The target was the bacterial G/U mismatch-specific DNA glycosylase.

Target sequence: MLTDIIANHIEVIFCGINPGLKSSNDGFHFSGRSNRFWKVLHQSGFTPYEIEAVNDISLLDFGYGLTTAVERATSRADELSKEEFEEALKSFTSKIIKYQPKYVAFLGKAAYKAFSKKKEILWGEQPENFCGAKVWVLPNTSGLNRGFTLDSLVTYYKEFYHTVNES

Starting minibinder sequence: MSRREREAELLEAAIEFWRRKLKRLEARARRAGDPEKQAQLEAIRERLDEAEERLSKRHLTRVARILRRVQELVGEVEAQ

Modelled complex:
């Protein structure tokens, strides 16, 4: 079972679509061998070293959190129904209201598209806040996301990193 | 490399992470002309100085505690 990494006073909560089967089995976020999330966070500047998935809780030490929009684990995110996203919106909304992160970063467009009911979602900063949090939409880091190289992922995440840390 | 040596390296990287972040926050507080926030950030910087001193003495548990407190304090300052 995959547990949220979240606390008060976090700066960013990263929100995946749903757990992969490996992560659901071992209880560690983004533990799939081909997932690039931890490497991308390090190379973009969010973390000072590449966190190992077995130590995913240490992300809190840097003021960041992790959750998923839908709790049900699947091999592919396109297995999720519209009803599942609608139900997940209630739980996700309560979570953001409770913890009040400064930023929510959706990993991939699917969850935010479902939650916002928008026809088109562009990468990057979104025009509307979500329950007081600023919203970014970033490419999914799965190795199955062949539309993005590691370097291109780092470029998108680095832009977000600079926004979070600029004055 | 031993587990303890690895931990010390990770703590050193974490101290550097917070020094960079604090430097940016201090610059922002100066530009805003906010002396209360400047004083809060200075107190946090002193905690990082202590963490670095403790790391040189390999007081690793103490370093970890200081860094956890730094994260909490920065979060509180940012929430104001």

All structures and binding outcomes described here were computed, and none was measured.

The first candidate changed the binder's leucine 10 to histidine and was predicted to bind better than the starting design. Both side chains, on helix 1, packed against the target's Tyr49, while the binder's Arg28 stopped packing on the target's Ser167. The contacts alone did not explain the gain, though a flat, polar ring may suit a tyrosine neighbor better than leucine does. His10 was carried forward.

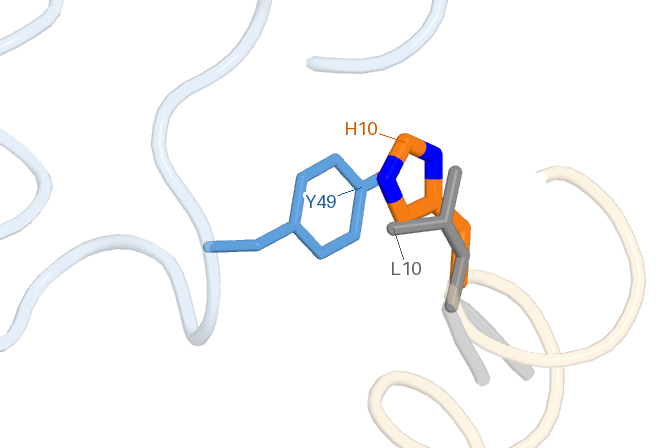
Leucine 10 to histidine beside the target's Tyr49, with the old side chain in gray, the new one in orange and target residues in blue. The close-ups each come from a single predicted structure, whose polar contacts are dashed; the description keeps to bonds found in a majority of the models.

Mutating alanine 13 to isoleucine, also on helix 1, sent computed binding down from the best design so far. Alanine had rested on the target's Pro48, and isoleucine reached Tyr49 as well. However, the binder's Phe17 came off Pro48, and its Lys21 and Arg24 lost a hydrogen bond and packing, respectively, with the target's Asn165. The rigid, beta-branched side chain may have shifted the helix. Ala13 stayed.

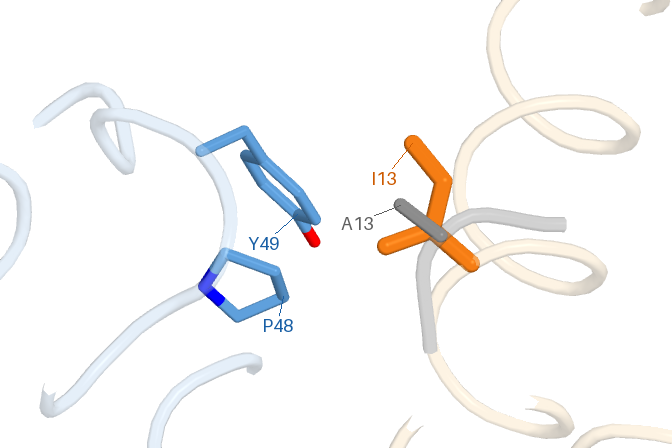
Alanine 13 to isoleucine, with the target's Pro48 and Tyr49.

With arginine 28 changed to tyrosine, the next candidate was expected to be a far weaker binder. From farther along helix 1, arginine had hydrogen bonded to the backbone of Ser167, the target's final residue, whereas tyrosine found no stable partner. The contacts of binder Phe17 with target Pro48 and of binder Lys21 with target Asn165 also disappeared. A long, flexible hydrogen bond donor probably helped secure this end of the helix, and Arg28 was retained.

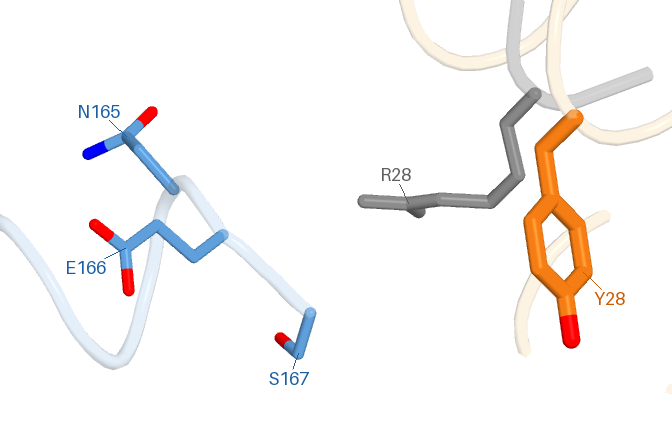
Arginine 28 to tyrosine, near the target's Asn165, Glu166 and Ser167.

Computed binding went up when phenylalanine 17, in the middle of helix 1, was mutated to tryptophan. Phenylalanine had packed against the target's Pro48, Phe62 and Tyr64. Tryptophan kept those partners, extended to Phe46 and hydrogen bonded to the backbone of Gly45. Its larger ring system probably filled this hydrophobic patch more fully, while supplying an NH donor that phenylalanine lacks. This candidate, with His10 and Trp17, became the best design so far.

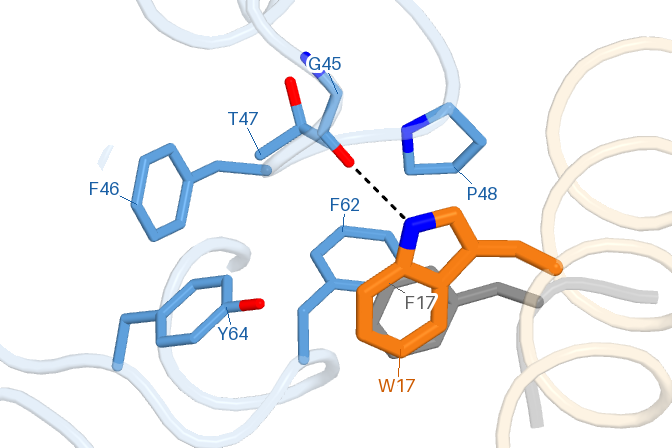
Phenylalanine 17 to tryptophan among the target's Gly45, Phe46, Pro48, Phe62 and Tyr64.

A candidate combining arginine 6 to lysine with alanine 14 to serine, both on helix 1, was predicted to bind better than that design. Arg6 had made no lasting contact, and lysine just grazed the target's Glu52. Ala14 had packed on the target's Phe62, while serine lightly brushed Pro48, Tyr49 and Phe62. Such faint contacts offered no clear explanation, and neither mutation could be credited alone. Both were carried forward into the new best design so far.

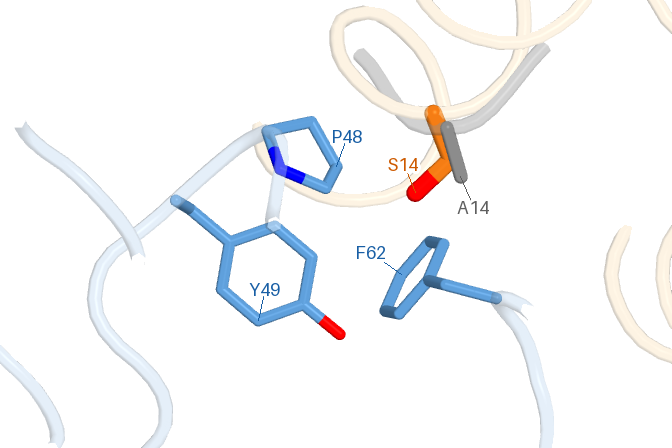
Alanine 14 to serine, with the target's Pro48, Tyr49 and Phe62.

Changing arginine 24 to tyrosine on helix 1 and glutamate 78 to lysine on helix 3 gave a candidate expected to be a weaker binder. Arg24 had hydrogen bonded to and packed on the target's Asn165, but tyrosine lay against Glu166 instead. The charge reversal at 78 traded a salt bridge with the target's Lys102 for one with Glu11, plus a backbone hydrogen bond to Lys102. The binder's Trp18 also left the target's Phe62. Losing the hold on Asn165 was a plausible cause, although the mutations were not separated. Neither was kept.

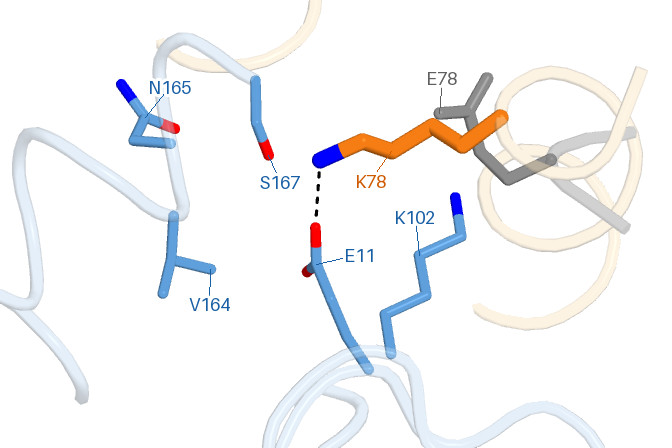
Glutamate 78 to lysine, with target residues including Glu11 and Lys102.

Glutamine 71 to leucine, on helix 3, left computed binding about where it was. Glutamine had packed against the target's Asp61 and Gly63. Leucine kept only Asp61, and the binder's Trp18 lost its packing on the target's Phe62. Neither lost contact appeared essential, and a hydrophobic side chain brought no evident advantage beside the acidic residue. Gln71 remained.

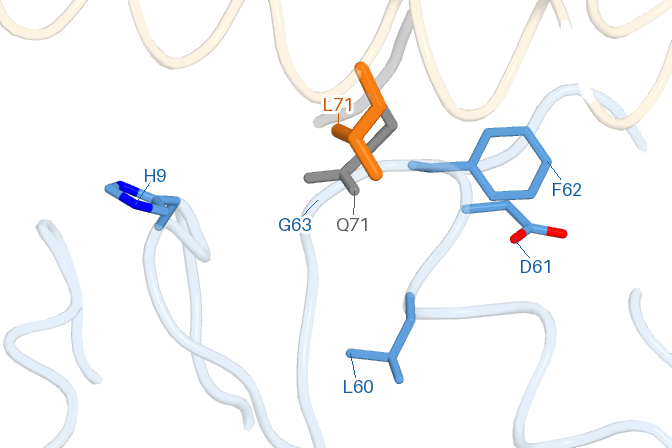
Glutamine 71 to leucine, near the target's Asp61, Phe62 and Gly63.

The candidate carrying lysine 21 to alanine and glutamate 76 to aspartate was predicted to bind worse. On helix 1, Lys21 had formed a salt bridge with the target's Glu11 and a hydrogen bond with Asn165, both beyond the reach of alanine. On helix 3, aspartate turned a glancing contact with the target's His9 into a hydrogen bond. That gain probably failed to offset the loss of the lysine, though the paired mutations left this uncertain. Both were dropped.

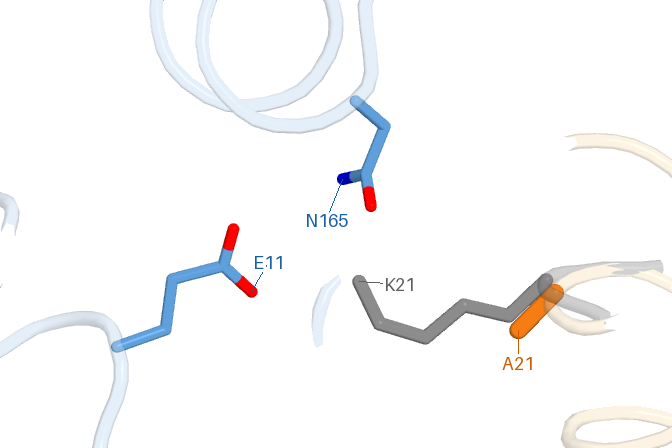
Lysine 21 to alanine, with the target's Glu11 and Asn165.

When histidine 10 was mutated to valine, computed binding fell sharply. Valine still packed on the target's Tyr49, so the identity of the partner did not explain the drop. Short, beta-branched valine may have covered the tyrosine ring less well, and it is also a poor helix former. Histidine had now outperformed both aliphatic residues seen at this position, and it stayed.

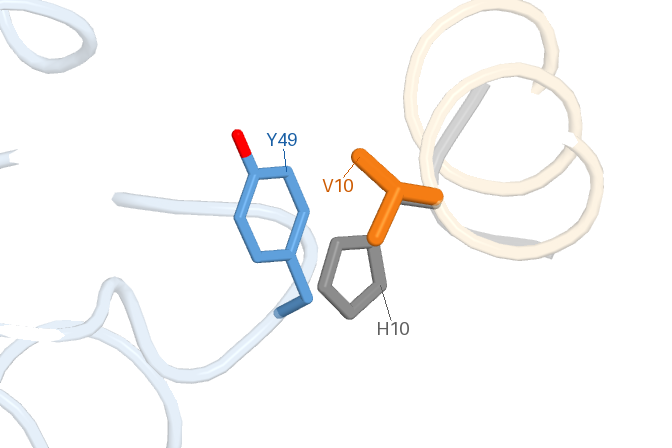
Histidine 10 to valine, beside the target's Tyr49.

Serine 14 to glycine together with glutamine 71 to arginine produced a weaker expected binder. Glycine lost serine's light touch on the target's Tyr49. Arginine kept the packing on the target's Asp61 and Gly63 and added packing and a backbone hydrogen bond at Leu60. Meanwhile, the binder's Trp17 lost its hydrogen bond to the target's Gly45. Glycine may have loosened helix 1 a turn away from the tryptophan, but an effect of the arginine could not be excluded. The pair was set aside.

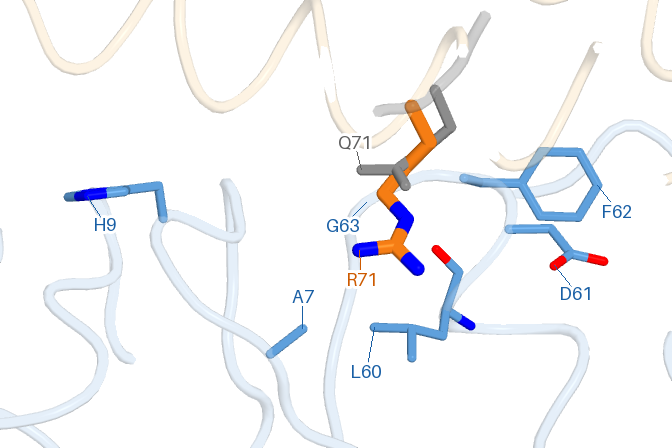
Glutamine 71 to arginine, with target residues including Leu60, Asp61 and Gly63.

Another candidate changed glutamine 71 to asparagine and alanine 79 to leucine, both on helix 3, and was predicted to bind about as well as the best design so far. Asparagine gave up the target's Gly63 but hydrogen bonded to the backbone of Leu60 and Asp61. Leucine packed on the target's His9, as alanine had. Elsewhere, binder Arg28 gained a hydrogen bond to the backbone of target Asn165, and binder Trp18 came off target Phe62. The added hydrogen bonds brought no net benefit, and neither mutation was adopted.

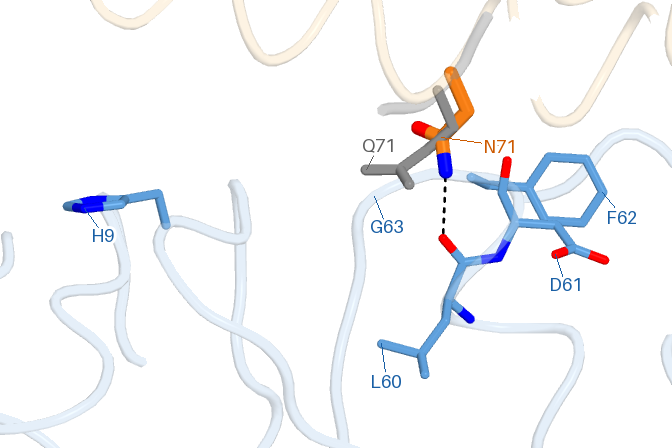
Glutamine 71 to asparagine, with target residues including Leu60, Asp61 and Gly63.

Computed binding was essentially unchanged by mutating the binder's threonine 61 to arginine. Neither side chain at this helix 3 position made steady contact with the target, so the added positive charge apparently had no partner to act on. Thr61 was left in place.

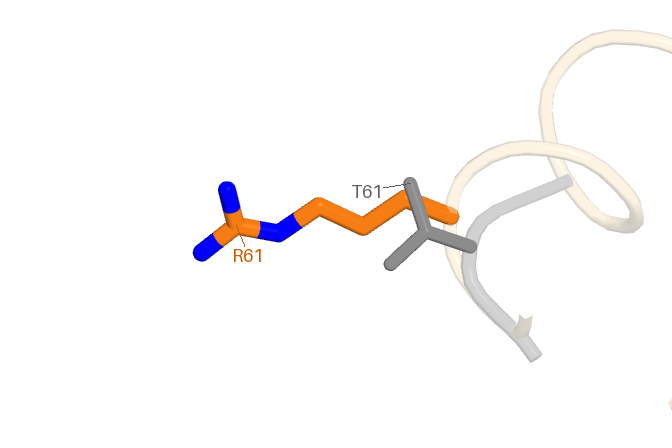
Threonine 61 to arginine, with no target residue close enough to be drawn.

Glutamate 78 to aspartate and alanine 79 to valine, at the end of helix 3, made a candidate expected to be neither a stronger nor a weaker binder. The shorter acid lost the salt bridge to the target's Lys102 and sat near the like charge of Glu11, while valine preserved the packing on His9. The salt bridge may have been worth little, as is common at exposed edges, or valine may have compensated. The best design so far stood.

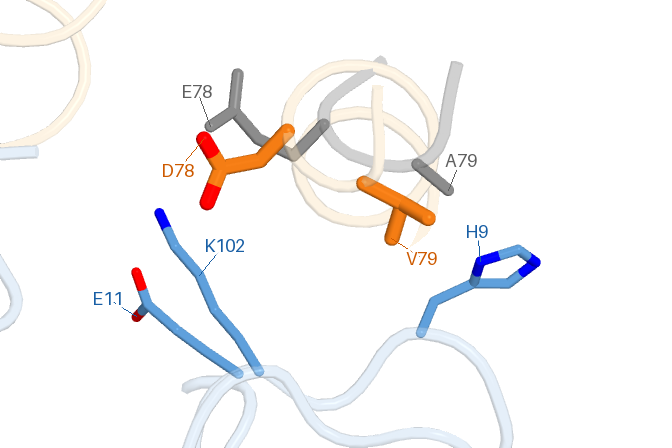
Glutamate 78 to aspartate and alanine 79 to valine, with the target's His9, Glu11 and Lys102.

Reverting tryptophan 17 to phenylalanine brought computed binding down. The smaller ring still packed on the target's Pro48 and Phe62, but it lost Phe46, Tyr64 and the hydrogen bond to the Gly45 backbone. This mirrored the earlier gain and supported tryptophan's role, without showing whether its size or its donor mattered more. Trp17 was kept.

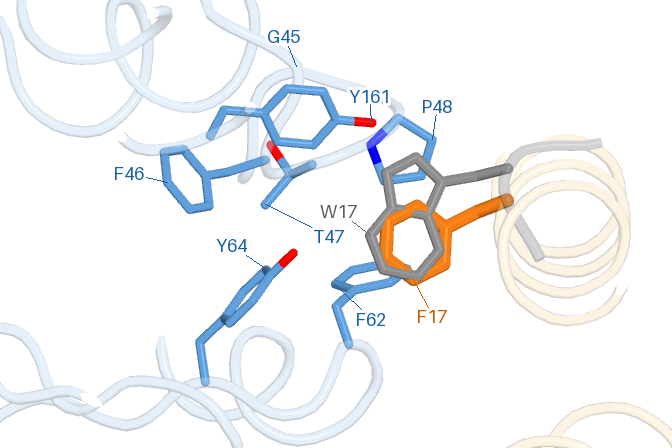
Tryptophan 17 to phenylalanine among target residues including Gly45, Phe46, Pro48, Phe62 and Tyr64.

With lysine 21 mutated to leucine and glycine 75 to serine, the candidate was predicted to bind far worse. Uncharged leucine could neither pair with the target's Glu11 nor hydrogen bond to Asn165, which it only skimmed. Serine on helix 3 grazed the target's His9 just as glycine had, and binder Trp18 lost contact with target Phe62. The lysine's missing polar contacts were the likelier cause, though serine's share was unknown. Both mutations were discarded.

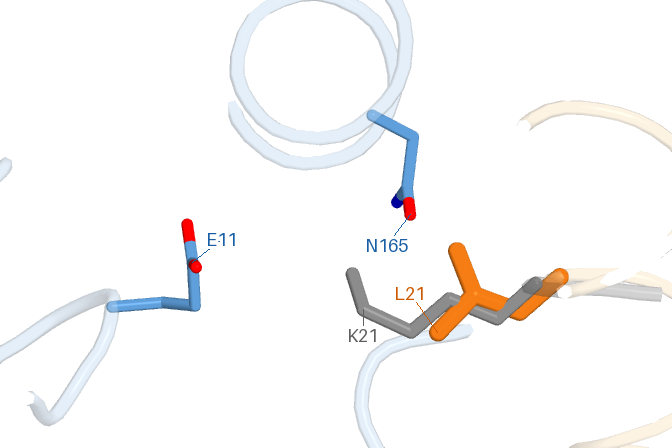
Lysine 21 to leucine, with the target's Glu11 and Asn165.

Alanine 13 to leucine made no appreciable difference to computed binding. Alanine had by now been only brushing the target's Pro48, and leucine packed on Tyr49 instead. Unlike isoleucine, it cost no contacts elsewhere, perhaps because leucine fits a helix more easily, although the two were tried in different backgrounds. Ala13 remained.

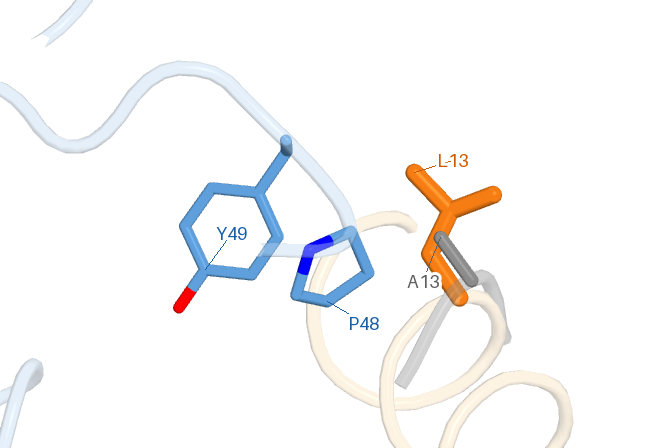
Alanine 13 to leucine, with the target's Pro48 and Tyr49.

A candidate with lysine 21 changed to arginine and alanine 79 to glycine was expected to be a weaker binder. Arginine preserved the salt bridge with the target's Glu11 but not the hydrogen bond to Asn165, and glycine lost alanine's packing on the target's His9. Positive charge alone may not have been enough at 21, though the glycine could also have been responsible. Neither mutation was carried forward.

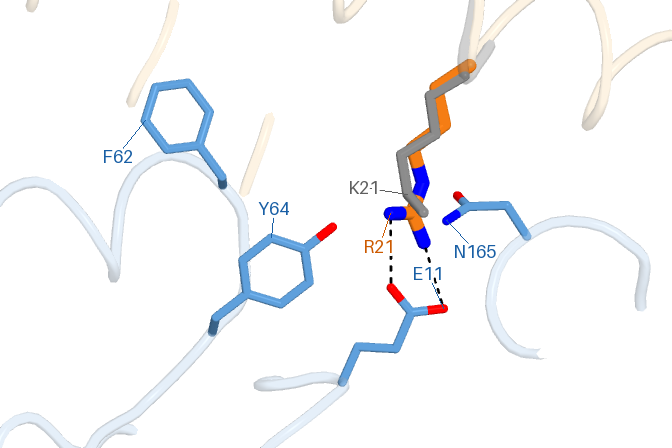
Lysine 21 to arginine, with the target's Glu11, Phe62, Tyr64 and Asn165.

The best design overall combined arginine 6 to lysine, leucine 10 to histidine, alanine 14 to serine and phenylalanine 17 to tryptophan, all on helix 1. It was predicted to bind far better than the starting design, with a confidently modelled interface.

Final sequence: MSRREKEAEHLEASIEWWRRKLKRLEARARRAGDPEKQAQLEAIRERLDEAEERLSKRHLTRVARILRRVQELVGEVEAQ

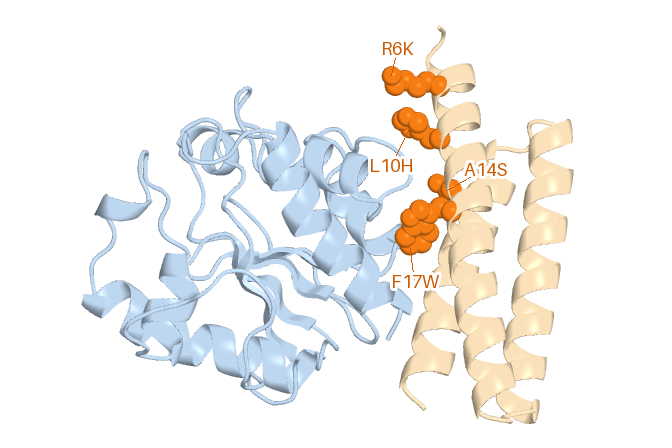
The whole final complex, with the target in pale blue, the binder in pale orange and side chains that differ from the start as orange spheres.

The predictions favored a binder that engaged this target mainly through helix 1, with aromatic rings at 10 and 17 and long basic side chains beyond them. Position 17 called for tryptophan, packing on the target's Phe46, Pro48, Phe62 and Tyr64 and hydrogen bonding to the Gly45 backbone. At 10, histidine suited the target's Tyr49 better than leucine or valine. Arginine at 28 held the target's terminal Ser167. Lysine at 21, linking the target's Glu11 and Asn165, and arginine at 24, also on Asn165, looked worth preserving, although they were only ever replaced alongside another mutation. Lys6 and Ser14 were favored as a pair.

Helix 3 appeared more tolerant. Its Gln71 lay on the target's Asp61 and Gly63, Glu78 paired with Lys102, and Ala79 packed on His9, yet several substitutions at these positions left computed binding level, even when they added hydrogen bonds. The predictions argued most clearly against valine at 10, isoleucine at 13, phenylalanine at 17 and tyrosine at 28. With less certainty, they also disfavored giving up the polar contacts to the target's Asn165 or introducing glycine at the binder's positions 14 and 79.